The starting design was a 65-residue minibinder with three helices, set against a minor capsid protein. Its second helix lay across a target helix and the neighboring strands and loops, while the first and third met that target helix as well.

Target sequence: MAIPVDVTARARAALSMLRDDRADVVRFDSDAGEDMPVYTGLPCHLSRTSLPPQSGMDTAAVSTVRYTLYLAPETELRQGDAVTVTHRGQTIRGAAGPPLRGALSLAVTLESVVVS

Starting binder: SEEEFVEKAMKRVREVDPDISSDGSPTDQLFYIFKKIDAGEASPGFTKEFIKILEEATDEYLAEQ

Co-folded model of the target and the binder:
Amino acid sequence: MAIPVDVTARARAALSMLRDDRADVVRFDSDAGEDMPVYTGLPCHLSRTSLPPQSGMDTAAVSTVRYTLYLAPETELRQGDAVTVTHRGQTIRGAAGPPLRGALSLAVTLESVVVS
Amino acid sequence: SEEEFVEKAMKRVREVDPDISSDGSPTDQLFYIFKKIDAGEASPGFTKEFIKILEEATDEYLAEQ
């Protein structure tokens, strides 16, 4: 089902209001031989969810955490980009997975996440 | 506040679909629902109700400004 145009505009405004995290994005530039900034202070929402323990795993005391980054749908993020998010006083760093672009948001799972 | 807006919206969403995921914060859940609708993975009936809830919550939020 397609979302009506007027509802799309309202939904985008609401999501924009909720993107109150900030991301710094760097990308390896083969010409420069180094990582180069692509975005600084990019509005985003960093989602953190726990995966349930599974049978045969010794994870009852430790949860596996998945980080999903939500961005404005027009964002030009590439798989492999290094992303750093400041979220509630914590710094979360990870590599962008394949972006899933929609009309309302761009979603990407962060991989190899380090929290500091 | 924006958190109160999201919490009210998600409470109404769960009245429509009690099985909706409760992983993460209410804001995390709201973003996830939008992602599923964008992907065409939500039923037309749920999508219709969700849009109605969103419009009502947005109108209430703007009236408080």

Every structure and binding effect here was computed rather than measured, so experiments might show otherwise. Each design was compared with the template, meaning the best binder up to that point.

## Design 1: Asn at 38

This design had asparagine in place of Asp38, a helix 2 residue that touched target Gly102 and Leu104 and hydrogen-bonded to the backbone of Ala103 and Leu104. The mutation left it a weaker predicted binder. No reliable pose emerged, but that target loop may prefer a charged carboxylate to a neutral amide.

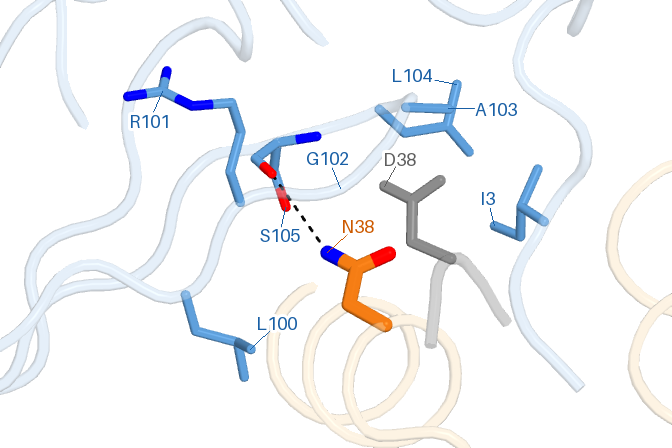
Asparagine (orange) in place of Asp38 (gray), with target residues in blue, including Gly102 through Ser105. The close-ups each come from a single predicted structure, whose polar contacts are dashed; the text counts only contacts that most of the models share.

## Design 2: Leu at 28

Leucine went in place of Asp28, which hydrogen-bonded from helix 2 to target His45 and rested against Ser47. The computed effect on binding was negative. The binder could not be placed with confidence, though leucine's inability to form that hydrogen bond was a plausible cause.

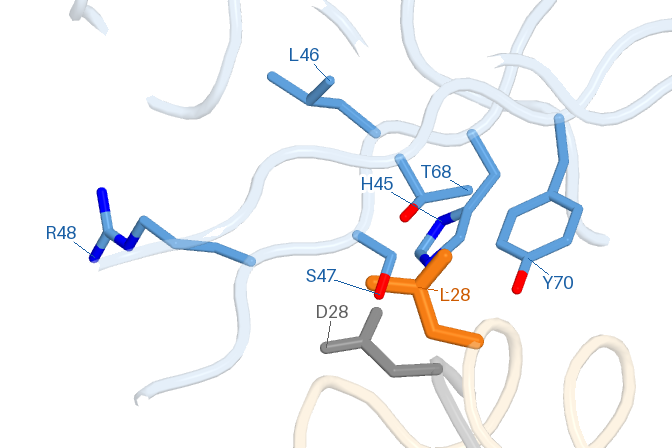
Leucine in place of Asp28, overlaid on the template's pose near target His45 and Ser47.

## Design 3: Leu at 38

Here leucine stood in place of Asp38, the partner of the target backbone at Ala103 and Leu104. This binder was expected to bind less avidly than the template. Its pose was uncertain, but a hydrocarbon side chain would offer that backbone no hydrogen bonds.

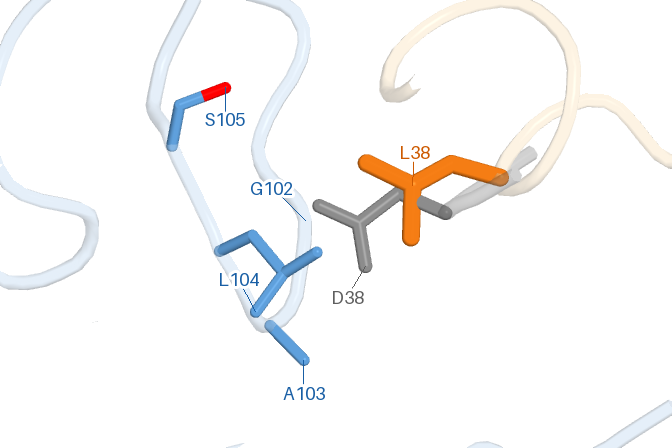
Leucine in place of Asp38, overlaid on the template's pose beside target Gly102 through Ser105.

## Design 4: Met at 31

Methionine went in place of Phe31, a helix 2 residue nestled among target Leu15, Leu18, Arg19, His45 and Tyr70. In simulations, the variant was predicted to bind less favorably than the template. It gave no dependable pose; perhaps this version of the interface relied on the rigid ring to seat it.

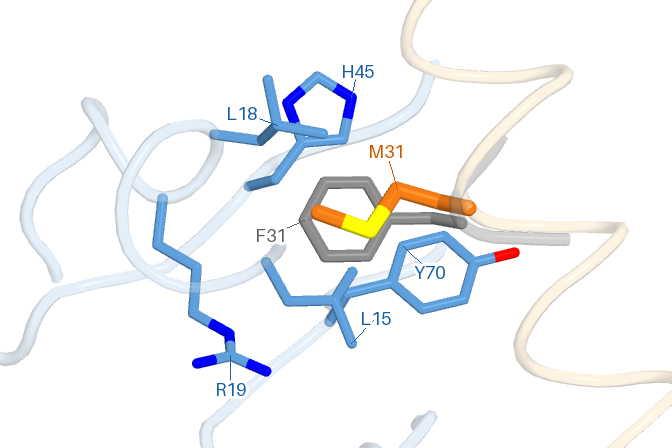
Methionine in place of Phe31, among target Leu15, Leu18, Arg19, His45 and Tyr70.

## Design 5: Val at 30

The mutation was valine in place of Leu30, which only grazed target Leu18 from helix 2. With it in the sequence, predicted affinity was far higher, and this design became the template.

Val30 settled against target Leu18. Binder Asp38 gained a hydrogen bond to the backbone of target Ser105, and binder Thr58 met target Met17. Meanwhile, binder Glu2 left Met17, and binder Val6 and Thr27 left Leu18. The shorter side chain probably let the whole binder sit differently.

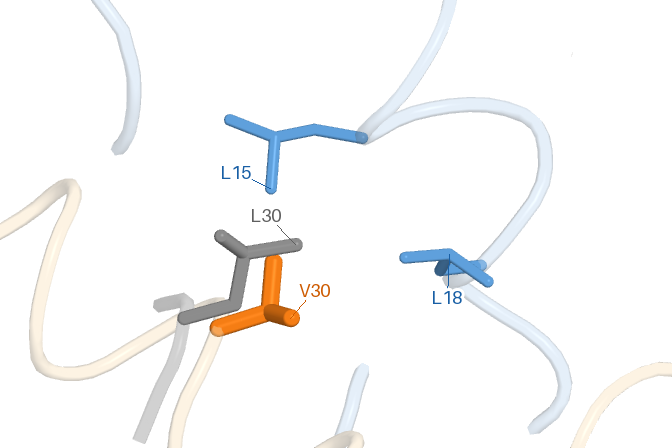
Valine in place of Leu30, beside target Leu15 and Leu18.

## Design 6: Asp at 2, Lys at 51

This design combined aspartate in place of Glu2, on helix 1 near target Asp20, with lysine in place of Ile51, on helix 3 against target Val7. The pair left it a much weaker binder in the model.

Asp2 just brushed target Met17 and Leu18, Lys51 found no lasting partner, and binder Asp38 lost its packing against target Leu104. Trading a hydrophobic contact for a charge may have hurt, but neither mutation was tested alone.

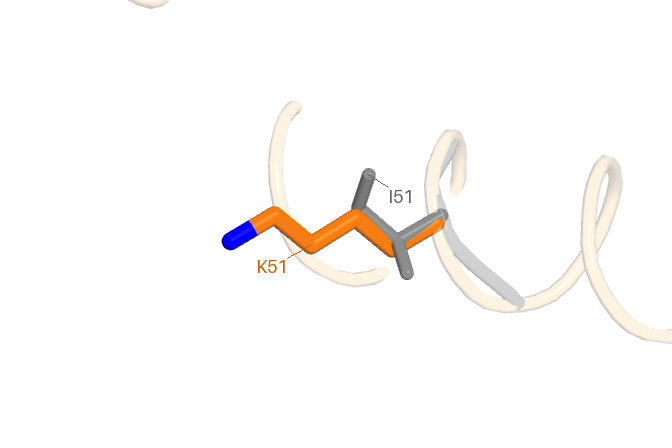
Lysine in place of Ile51, with the template overlaid on the new pose and no target residue near enough to draw.

## Design 7: Leu at 31

Leucine went in place of Phe31, whose ring lay between the target helix and target His45 and Tyr70. The predicted effect on binding was strongly negative. There was no trustworthy pose to inspect, although a short, branched side chain might span that pocket poorly.

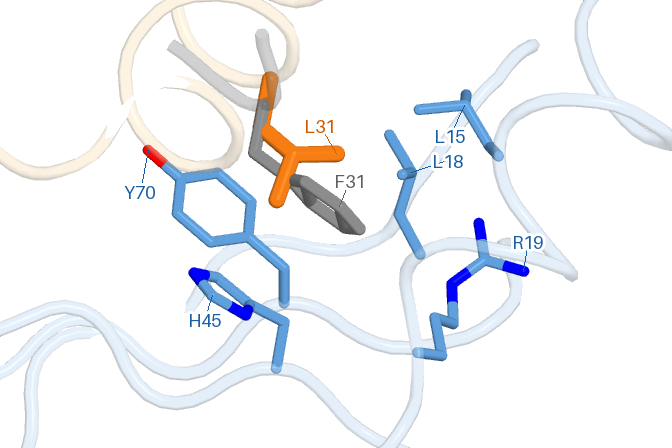
Leucine in place of Phe31, with target Leu15, Leu18, His45 and Tyr70.

## Design 8: Ser at 61

Serine went in place of Tyr61, a helix 3 residue with no consistent target contact in the template. The binder was expected to bind far less avidly. Ser61 skimmed target Met17, while binder Thr58 lost Met17 and binder Asp23 lost target Thr49. These modest changes did not readily explain so large a drop.

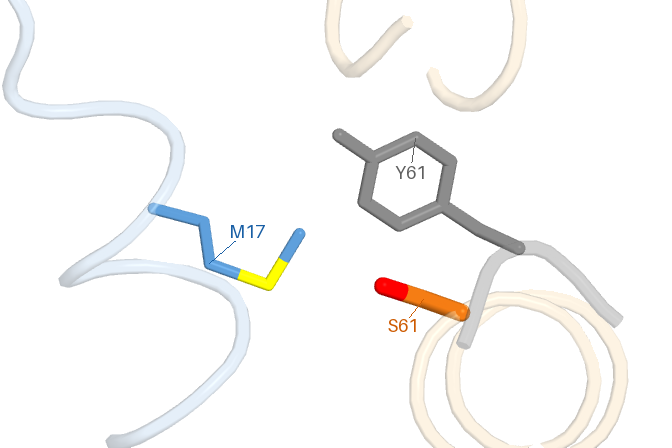
Serine in place of Tyr61 near target Met17, with the template overlaid on the new pose.

## Design 9: Trp at 23

Next came tryptophan in place of Asp23, a loop residue resting on target Thr49. In simulations, this variant was predicted to bind much less favorably than the template. Trp23 still touched Thr49, and binder Phe5 reached target Leu18, so the contacts did not account for the result. Aspartate may have helped shape the binder's loop.

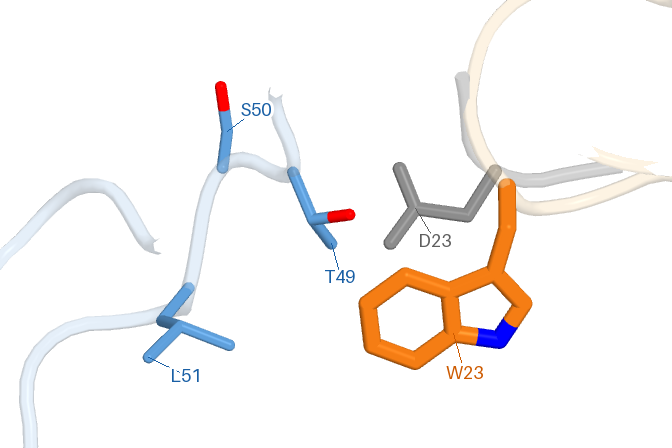
Tryptophan in place of Asp23, near target Thr49, Ser50 and Leu51.

## Design 10: Lys at 2

Lysine went in place of Glu2, whose negative charge sat close to that of target Asp20. Once it was in the sequence, computed affinity was higher, and the mutation joined Val30 in the template.

Lys2 formed a salt bridge with target Asp20, hydrogen-bonded to the backbone of Met17 and leaned on Leu18. Turning repulsion into attraction was the likely benefit.

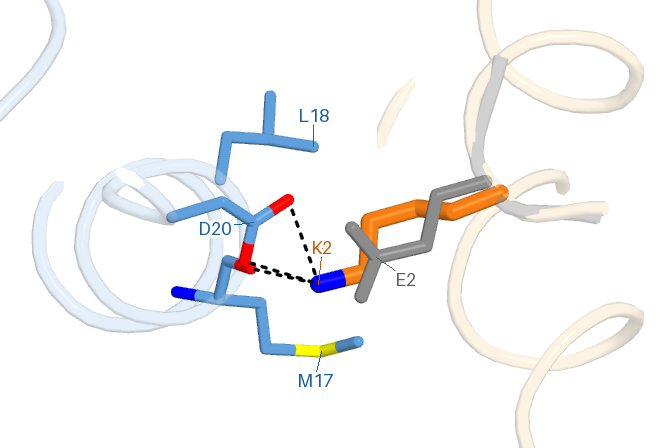
Lysine in place of Glu2, beside target Met17, Leu18 and Asp20.

## Design 11: Leu at 38 with Lys2 and Val30

This template received leucine in place of Asp38, which now hydrogen-bonded to the target backbone from Ala103 to Ser105. That left a far weaker predicted binder. Leu38 touched target Leu100, Gly102 and Ser105, but packing apparently could not replace the hydrogen bonds. Binder Lys35 also ended up near the like charge of target Arg66.

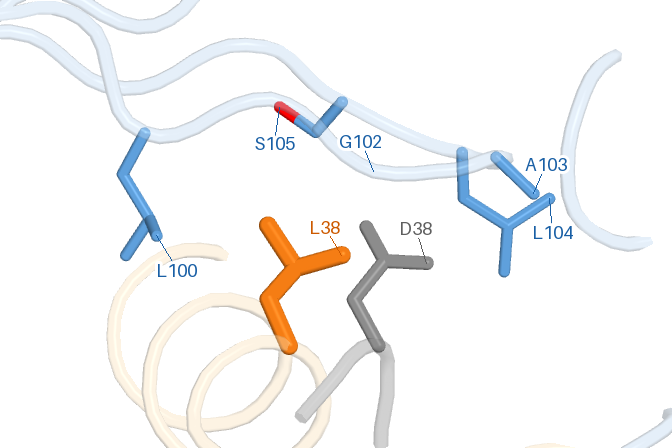
Leucine in place of Asp38, by target Leu100 and Gly102 through Ser105.

## Design 12: Leu at 23

Leucine went in place of Asp23, the loop contact with target Thr49. The modelled effect on binding was sharply negative. Leu23 held no stable contact, and at target Leu18, binder Phe5 and Val6 took over from Lys2. As with tryptophan, a hydrophobic side chain may have suited this loop less well than a small, polar one.

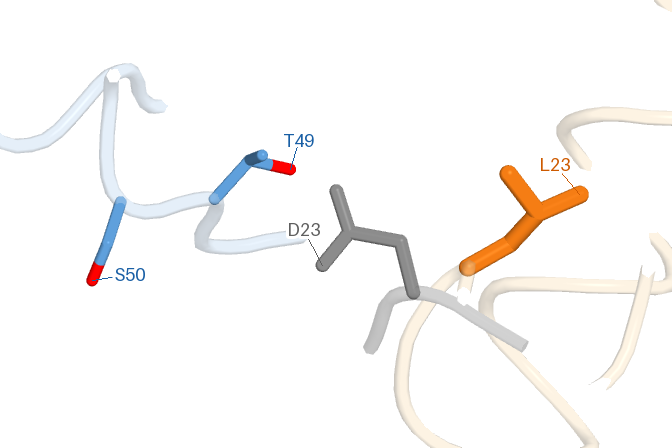
Leucine in place of Asp23, near target Thr49 and Ser50.

## Design 13: Thr at 25, Val at 34

This design had threonine in place of Ser25, a loop residue with no regular target partner, and valine in place of Phe34, which touched target Ala11, Leu15 and Leu104 from helix 2. It was expected to bind more avidly than the template, and both mutations were carried forward.

Thr25 lightly touched target Arg88, and Val34 kept Leu15 and Leu104. Binder Val6 reached target Leu18, binder Leu54 reached target Leu15, and binder Asp38 added a hydrogen bond to target Ser105. Among the losses, binder Asp23 left target Thr49. Less bulk at 34 may have allowed a closer fit, but the two mutations' contributions could not be separated.

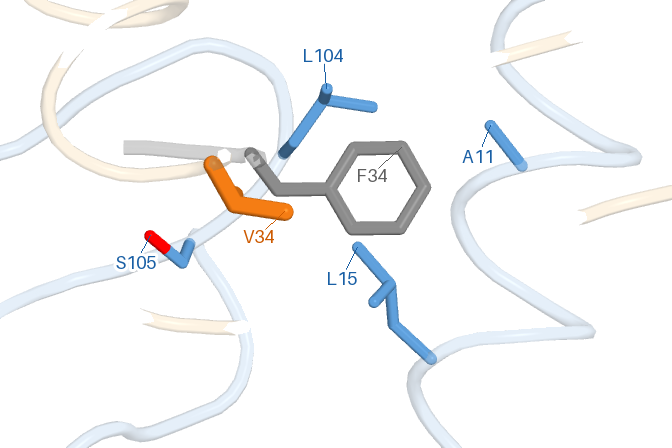
Valine in place of Phe34, among target Ala11, Leu15, Leu104 and Ser105.

## Design 14: Leu at 38 with Thr25 and Val34

Leucine went in place of Asp38, which by now bonded to the side chain of target Ser105 as well as the loop backbone. In simulations, the variant's computed binding was less favorable than the template's. Leu38 lay against target Leu100, Gly102 and Ser105, and binder Lys35 approached target Arg66. Lost hydrogen bonds again seemed the likeliest cost.

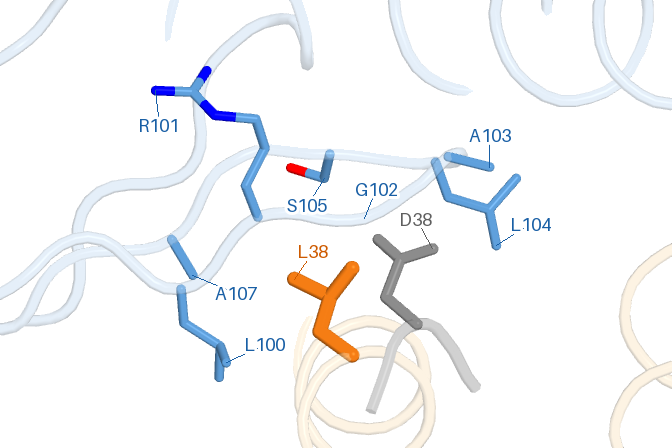
Leucine in place of Asp38, alongside target Leu100 through Ser105 and Ala107.

## Design 15: Glu at 59

Glutamate went in place of Asp59, which formed a salt bridge from helix 3 to target Arg10. With this mutation, predicted affinity was about unchanged, and the template stayed. Glu59 had no persistent contact, and binder Glu55 lost its hydrogen bond to the backbone of target Ala11, suggesting that these interactions contributed little.

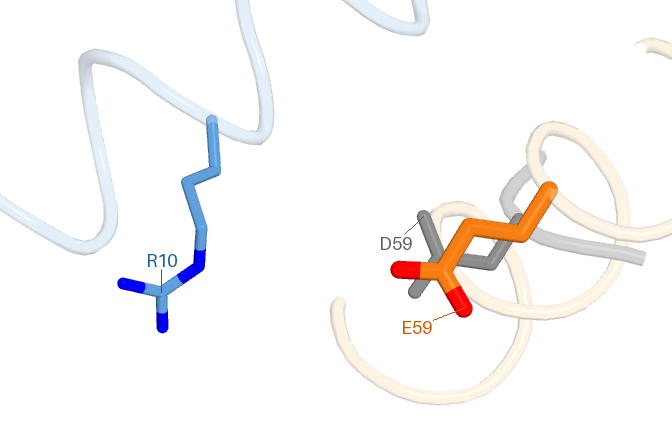
Glutamate in place of Asp59, near target Arg10.

## Design 16: Met at 31 with Val30 and Val34

Methionine went in place of Phe31, still surrounded by target Leu15, Leu18, Arg19, His45 and Tyr70. This left a roughly equally good binder in the model, and the template kept phenylalanine. Met31 held all those contacts except Arg19. Since the same mutation had weakened the starting design's predicted binding, the reworked interface may have been better able to support a flexible side chain.

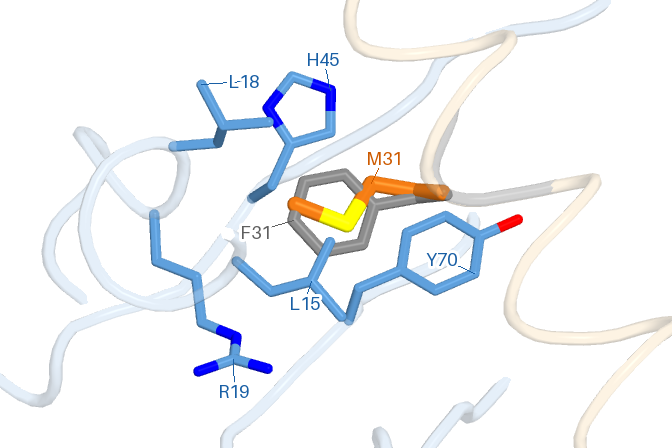
Methionine in place of Phe31, surrounded by target Leu15, Leu18, Arg19, His45 and Tyr70.

## The best design and what the target favored

Design 13 was the best overall, with far better predicted binding than the start and a confidently modelled interface. It carried Lys2, Thr25, Val30 and Val34.

Final binder: SKEEFVEKAMKRVREVDPDISSDGTPTDQVFYIVKKIDAGEASPGFTKEFIKILEEATDEYLAEQ

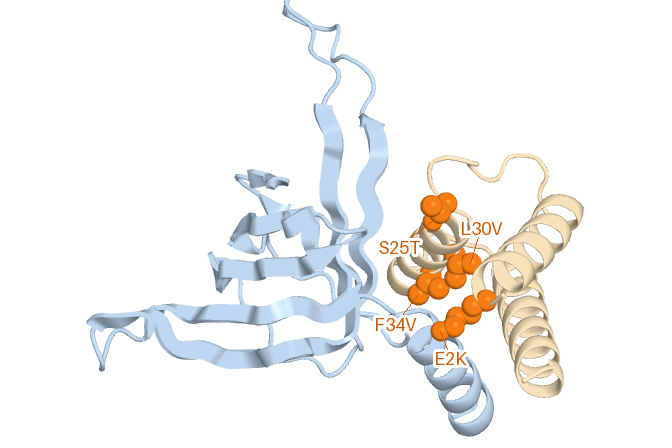
The final complex, with the target pale blue, the binder pale orange and side chains changed from the start as orange spheres.

The predictions favored a binder whose second helix offered a hydrophobic center between polar anchors. Asp38, hydrogen-bonded to the target's Ala103 to Ser105 loop, was the best-supported anchor, and Asp28 at target His45 was preferred to leucine. In the center, phenylalanine suited position 31, with methionine tolerated only in the final template. Compact valine was favored at 30, and also at 34 when paired with Thr25. On helix 1, lysine at 2 complemented target Asp20, whereas either acidic residue served at binder position 59.

The predictions argued against asparagine or leucine at binder position 38, leucine at 31, large hydrophobic residues at 23, serine at 61, and the combination of Asp2 with Lys51.